The target is heptaprenyl diphosphate synthase from Aliicoccus persicus.

Target sequence: MSFLEHKVKTALKHNSEYLMPFNADILSTIEHSRMTDKYRKTVDAVVLFNWALLHLDVKPKESDREQHVLVGDYLLAEFYKLVIEDNQLTVLNDMMEISKQIHNKKSRYLSENCNIEKSQLDALLYAPLHYLVEHFFLSKDVKRATERHVQQLMQDKMTLRLKEVM

Starting binder: KDLEDFLRDLVELYQFFVHGDFDDHDDIRKEFKKLKKTLKPIAAQNDSNENLLRFLKKMLDRLMRRYRALGGDDFDFDDD

All structures and binding changes here are computed predictions, not measurements.

## Trial 1

What happens when the starting binder takes the swap E4A? It ranks about the same. The glutamate, on helix 1, only grazes target I84 and E85, and alanine still brushes I84, so there seems little to lose. The starting design remains the parent, the best so far on which each trial builds.

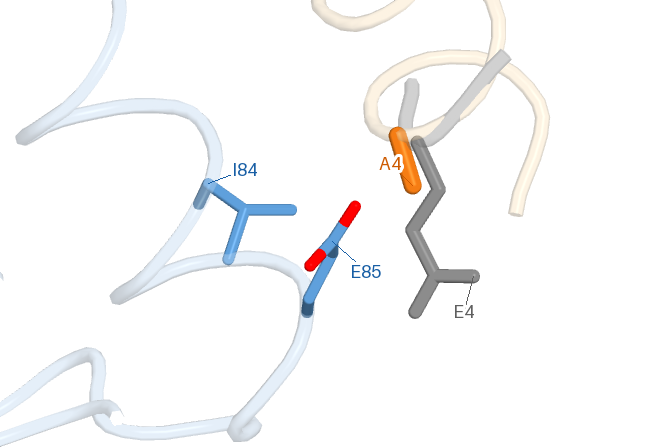
E4A beside target I84 and E85, with the old side chain gray, the new one orange and target residues blue. Throughout, dashed lines are the polar contacts of just the one model drawn; some don't hold up in repeat predictions, and the text doesn't count them.

## Trial 2

How does the parent fare with R8L and V11N on helix 1? It ranks worse, and the model cannot place it reliably. Binder R8 hardly reaches target K81, whereas V11 rests against target A77, E78 and K81. Making the better-packed position polar is the likelier cost, though the swaps are not separated. Both are dropped.

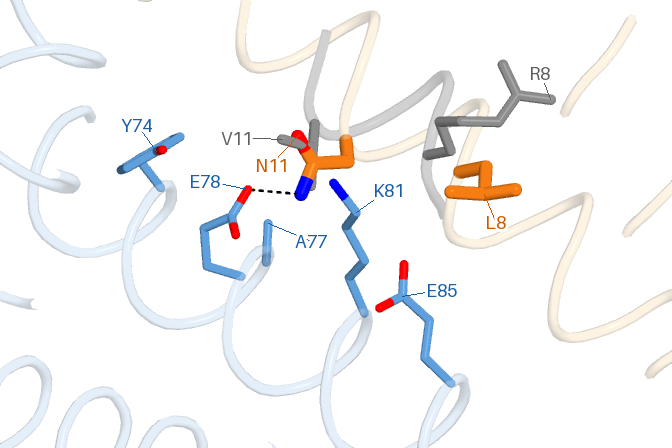
R8L and V11N with target A77, E78 and K81.

## Trial 3

What do F17W and N49L do together? Predicted affinity is lower, and the binding position becomes uncertain. In the parent, F17 on helix 1 has no consistent target contact, and N49, in a loop, only skims target L89, L92 and N93. These sparse contacts do not explain the loss, and the parent stays.

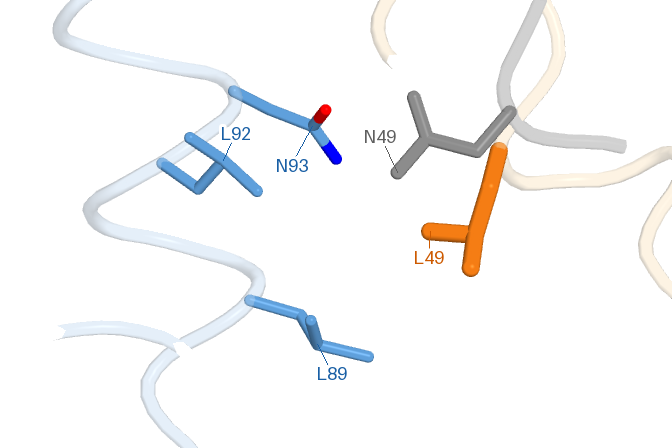
N49L near target L89, L92 and N93.

## Trial 4

What follows from pairing V11A with L52F? The variant ranks worse, with no dependable placement, and is set aside. Alanine offers less surface to target A77, E78 and K81 than valine does. On helix 3, phenylalanine adds bulk where leucine meets target Y80. A gap, crowding or both could be responsible.

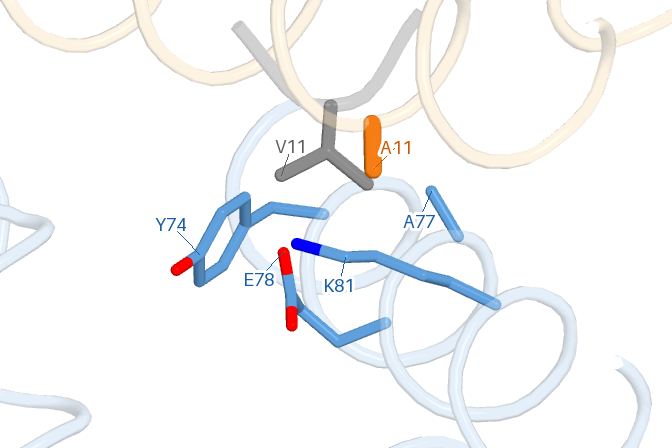
V11A with target A77, E78 and K81.

## Trial 5

How do F17Y and L52E affect the design? It ranks far worse, and the model finds no convincing way to dock it. Binder F17 has no regular partner on the target, but L52 lies against target Y80, where glutamate would put a charge into a nonpolar contact. That is a plausible cause, although the tyrosine may contribute. Neither is kept.

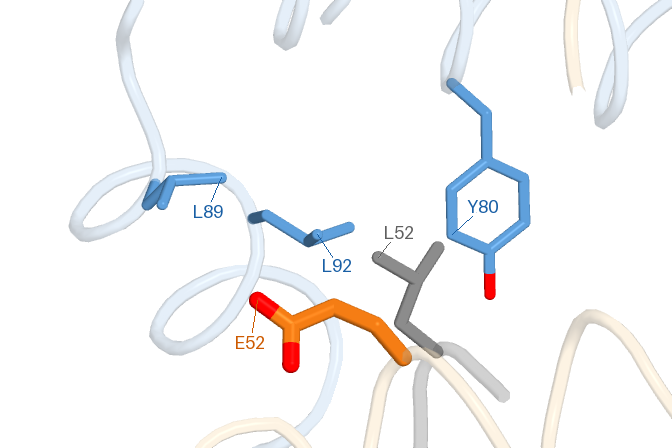
L52E with target Y80, L89 and L92.

## Trial 6

What is the effect of L3G with R62E? Predicted affinity is much lower, and the complex cannot be modelled with confidence. Glycine removes the side chain that covers target I84 and may loosen helix 1. On helix 3, R62 forms a salt bridge with target D73, which glutamate would be expected to repel. Either could be costly, and both are discarded.

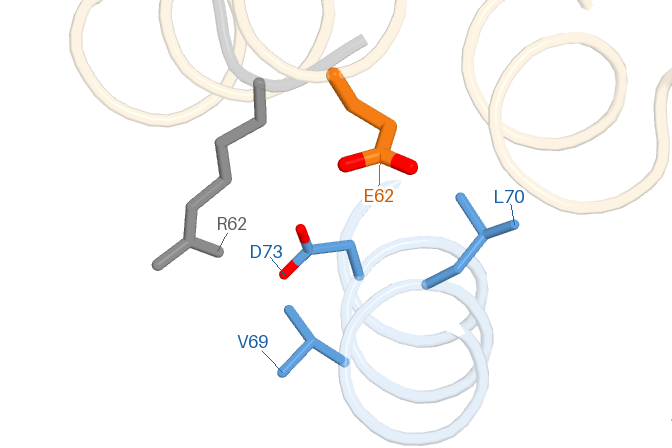
R62E, with the variant laid onto the parent's pose, beside target V69, L70 and D73.

## Trial 7

Where do L63A and R66W, both on helix 3, leave the design? Its rank is essentially unchanged. Alanine gives up a marginal contact with target L70. Tryptophan keeps the arginine's packing against target E66 and L70, reaches V69 and hydrogen bonds to D73. However, binder R62 stops packing against D73, so gains and losses may cancel. The parent is retained.

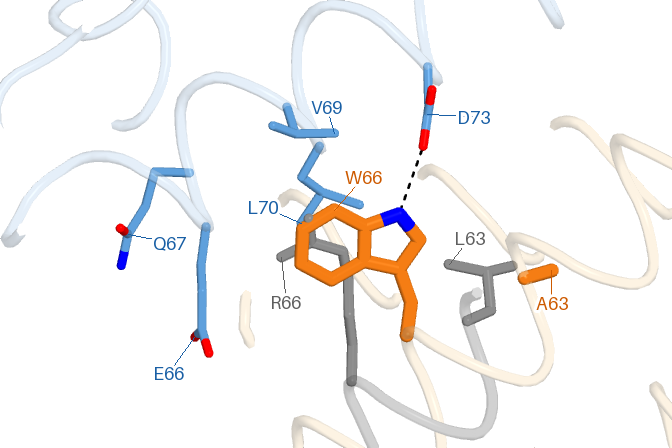
L63A and R66W with target E66, V69, L70 and D73.

## Trial 8

What comes of L7W and Y14Q on helix 1? The variant ranks far worse and has no trustworthy pose. Binder L7 fits against target Y80, K81 and I84, where tryptophan may be too large. Binder Y14 spreads across target L70, D73 and Y74, a surface that glutamine would probably cover less well. The blame cannot be divided, and both are dropped.

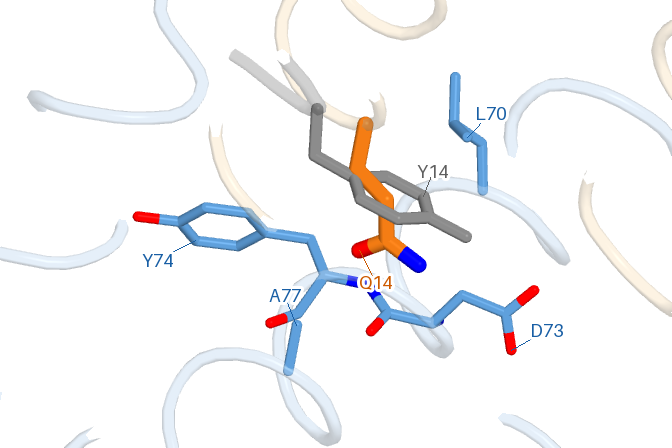
Y14Q with target L70, D73, Y74 and A77.

## Trial 9

What does L7Q do alone? Predicted affinity holds level. Glutamine lies against the same target Y80, K81 and I84 as leucine, suggesting that this site tolerates a polar group on a similarly sized side chain. Neighbouring contacts rearrange, with binder L10 reaching target Y80 as binder L52 leaves it. The parent keeps its leucine.

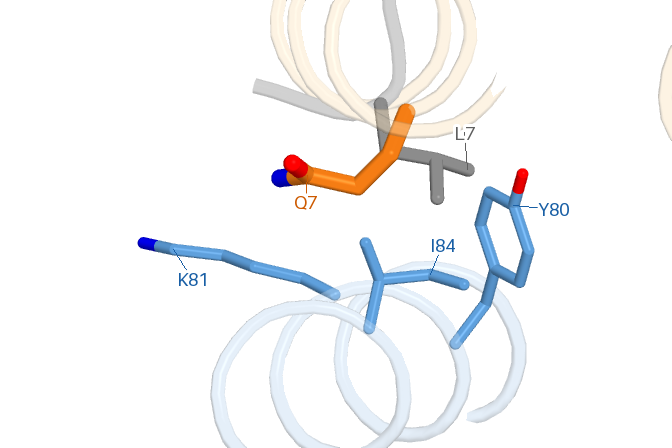
L7Q with target Y80, K81 and I84.

## Trial 10

How does the binder respond to Q15L and H19N on helix 1? The modelled interface improves. Leucine keeps the glutamine's contact with target Y74 and adds target A11, both suitable partners for a nonpolar side chain. Asparagine trades the histidine's contacts with target K13 and the A11 backbone for a hydrogen bond to target N15. Binder V18 also gains a backbone hydrogen bond to target Q67. Neither swap can be credited alone, and both enter the new parent.

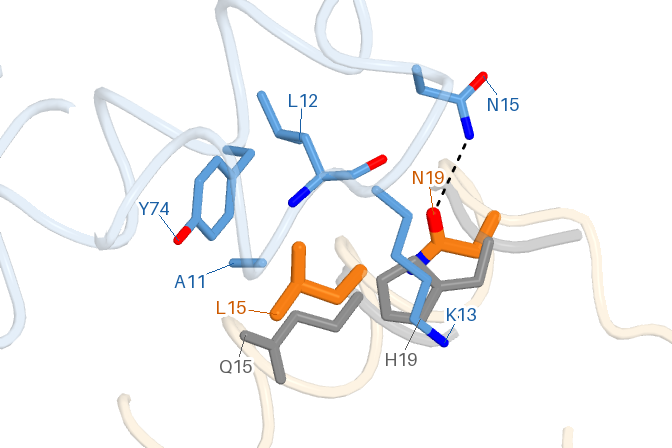
Q15L and H19N with target A11, K13, N15 and Y74.

## Trial 11

What does R66H do to this parent? Predicted affinity is higher. Here the arginine forms a salt bridge with target E66, hydrogen bonds to Q67 and touches L70. Histidine instead hydrogen bonds to both target E66 and D73 while resting on V69 and L70. Its compact polar ring appears to suit a patch that mixes acidic and nonpolar groups. Tryptophan also reached V69 and D73, without a gain, but alongside L63A in an earlier parent. R66H is carried forward.

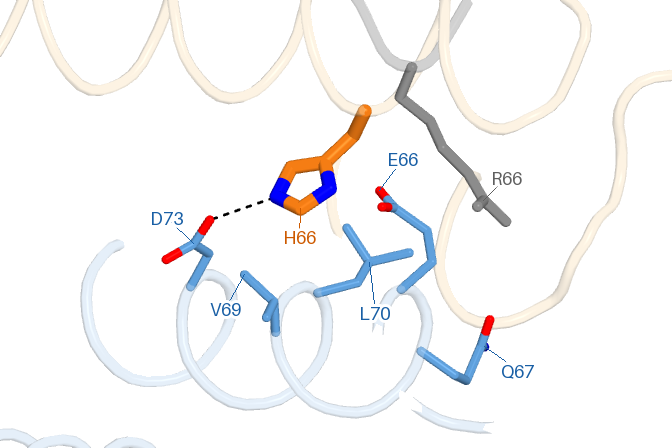
R66H with target E66, V69, L70 and D73.

## Trial 12

How does the pair V18S and A69H compare? It ranks worse. On helix 1, serine keeps the valine's contacts with target N15 but loses L12, L70 and the backbone hydrogen bond to Q67. Binder N19 also lets go of target N15. On helix 3, histidine touches target E66 just as alanine does, so the lost valine packing is the likelier cause. The parent stands.

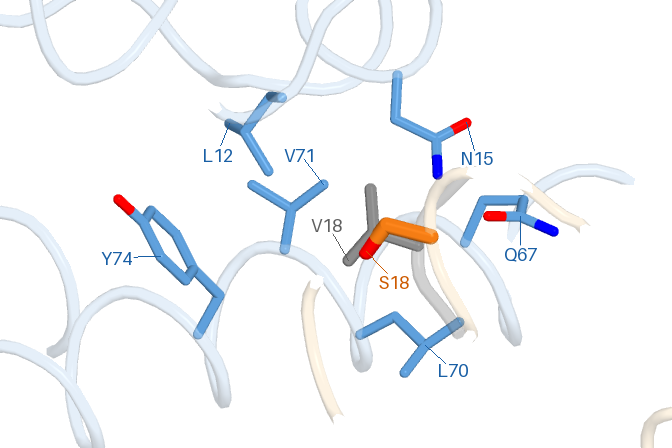
V18S with target L12, N15, Q67 and L70.

## Trial 13

What happens when V11N is combined with N51Y? The modelled interface deteriorates. At binder position 11, asparagine hydrogen bonds to target E78 and the A77 backbone but loses the valine's contact with Y74. On helix 3, tyrosine replaces a hydrogen bond to target N93 with one to E97, and packs against N93 and M96. The new bonds may not repay the cost of burying polar groups, although neither swap is isolated. Both are left behind.

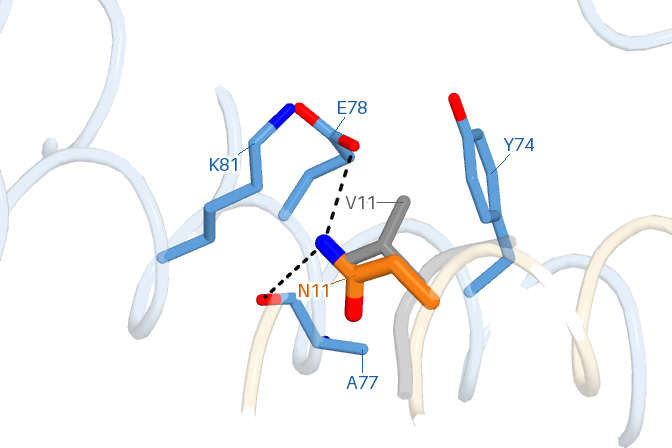
V11N with target Y74, A77, E78 and K81.

## Trial 14

What results from L7Q together with L52S? Predicted affinity is lower. Glutamine again preserves the contacts with target Y80, K81 and I84. Binder L52 only grazes target I84 and L92 in this parent, and serine moves against Y80 and hydrogen bonds to it. Since L7Q was neutral in an earlier parent, suspicion falls on L52S, perhaps because leucine helps support helix 3. Neither is adopted.

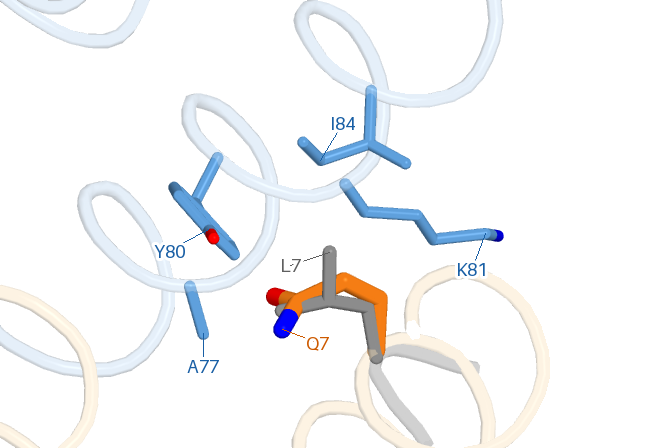
L7Q with target A77, Y80, K81 and I84.

## Trial 15

How does V11Y fare by itself? It ranks far worse. Tyrosine keeps the valine's contacts with target Y74, A77, E78 and K81, and even hydrogen bonds to Y74. Farther along the helix, however, binder V18 and N19 lose their hydrogen bonds to target Q67 and N15, respectively. The large ring probably shifts helix 1 out of its preferred seat. Valine stays.

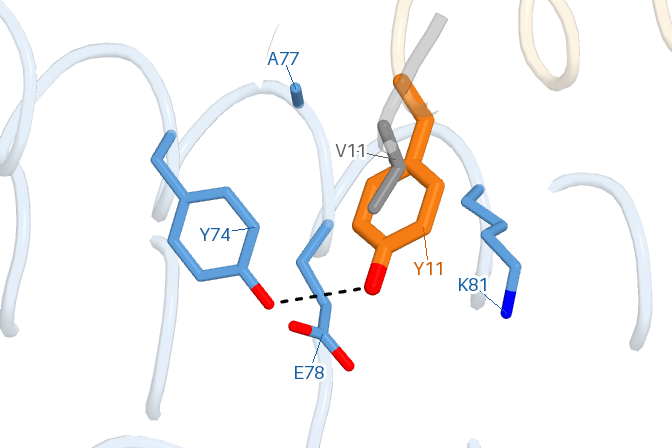
V11Y with target Y74, A77, E78 and K81.

## Trial 16

What do F55A and R65F bring to helix 3? The design ranks better. Alanine still touches target Y80, while the new phenylalanine, like the arginine it replaces, only skims target E66. Elsewhere, binder N49 and L52 settle against target L89, and binder H66 packs against target E66. Less bulk beside Y80 may let the helix seat differently, but the gain belongs to the pair. This becomes the parent.

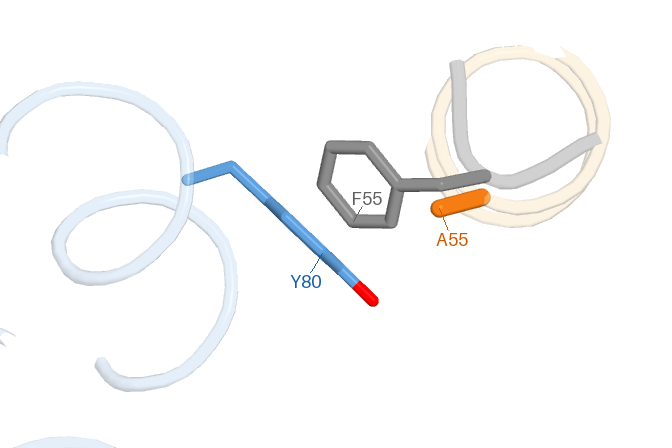
F55A beside target Y80.

## Trial 17

What is the result of Y14F with N49E? Predicted affinity is much lower. Phenylalanine covers the same target L70, D73, Y74 and A77 as tyrosine. In the loop, glutamate largely withdraws from target L89. Binder L52 leaves that residue too, and binder H66 loses its hydrogen bond to target D73. A charge beside a nonpolar patch may disturb helix 3, but the missing tyrosine hydroxyl could also matter. Both swaps are dropped.

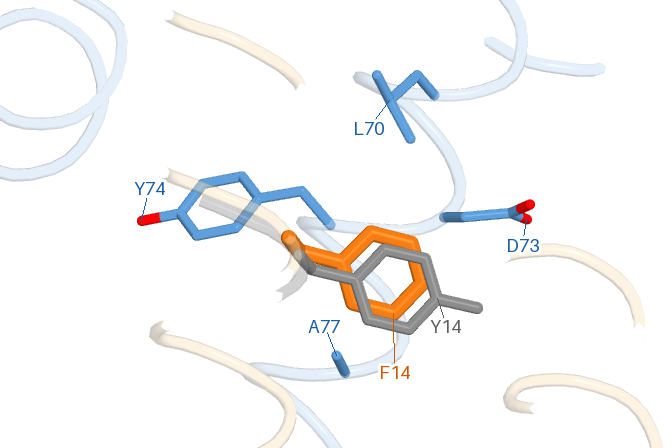
Y14F with target L70, D73, Y74 and A77.

## Trial 18

How do L7V and R68H compare with the parent? They rank about even with it. Valine keeps target K81 and I84 but no longer reaches Y80, and neither residue at binder position 68, on helix 3, makes a lasting target contact. Binder R8 gains a salt bridge with target E85, which may offset the lost packing. The parent is unchanged.

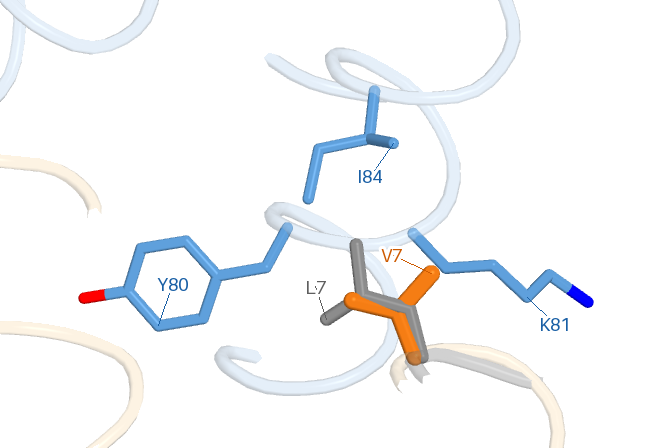
L7V with target Y80, K81 and I84.

## The best design

The best design comes from trial 16 and carries Q15L, H19N, F55A, R65F and R66H. It ranks far better than the start, and its interface is predicted with confidence.

Final binder: KDLEDFLRDLVELYLFFVNGDFDDHDDIRKEFKKLKKTLKPIAAQNDSNENLLRALKKMLDRLMFHYRALGGDDFDFDDD

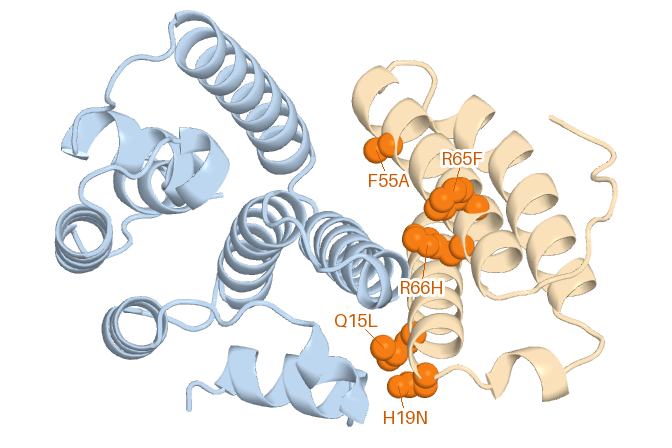
The whole final complex, with the target pale blue, the binder pale orange and side chains that differ from the start as orange spheres.

## What this target wants

The predictions favor binder helices 1 and 3 lying along the target's helical surface from E66 to I84. On helix 1, they favor a compact nonpolar V11 against target A77, E78 and K81, Y14 across target L70, D73 and Y74, and V18 against target L12 and L70. Binder L15 and N19, favored as a pair, add packing on target A11 and Y74 and a hydrogen bond to target N15. Binder L3 and L7 cover target I84, with position 7 also accepting glutamine or valine.

On helix 3, the models favor keeping R62 opposite target D73 and placing histidine at 66, where it can bond to target E66 and D73. They also favor leucine at 52 near target L89, and a small A55 beside target Y80, tested only with F65.

The clearest thing to avoid is a bulky ring at binder position 11. Paired swaps also argue, less directly, against alanine or asparagine there, serine at 18 or 52, replacing Y14, and acidic residues at 49, 52 or 62. An added hydrogen bond is no guarantee of higher predicted affinity, particularly when contacts elsewhere are lost to make it.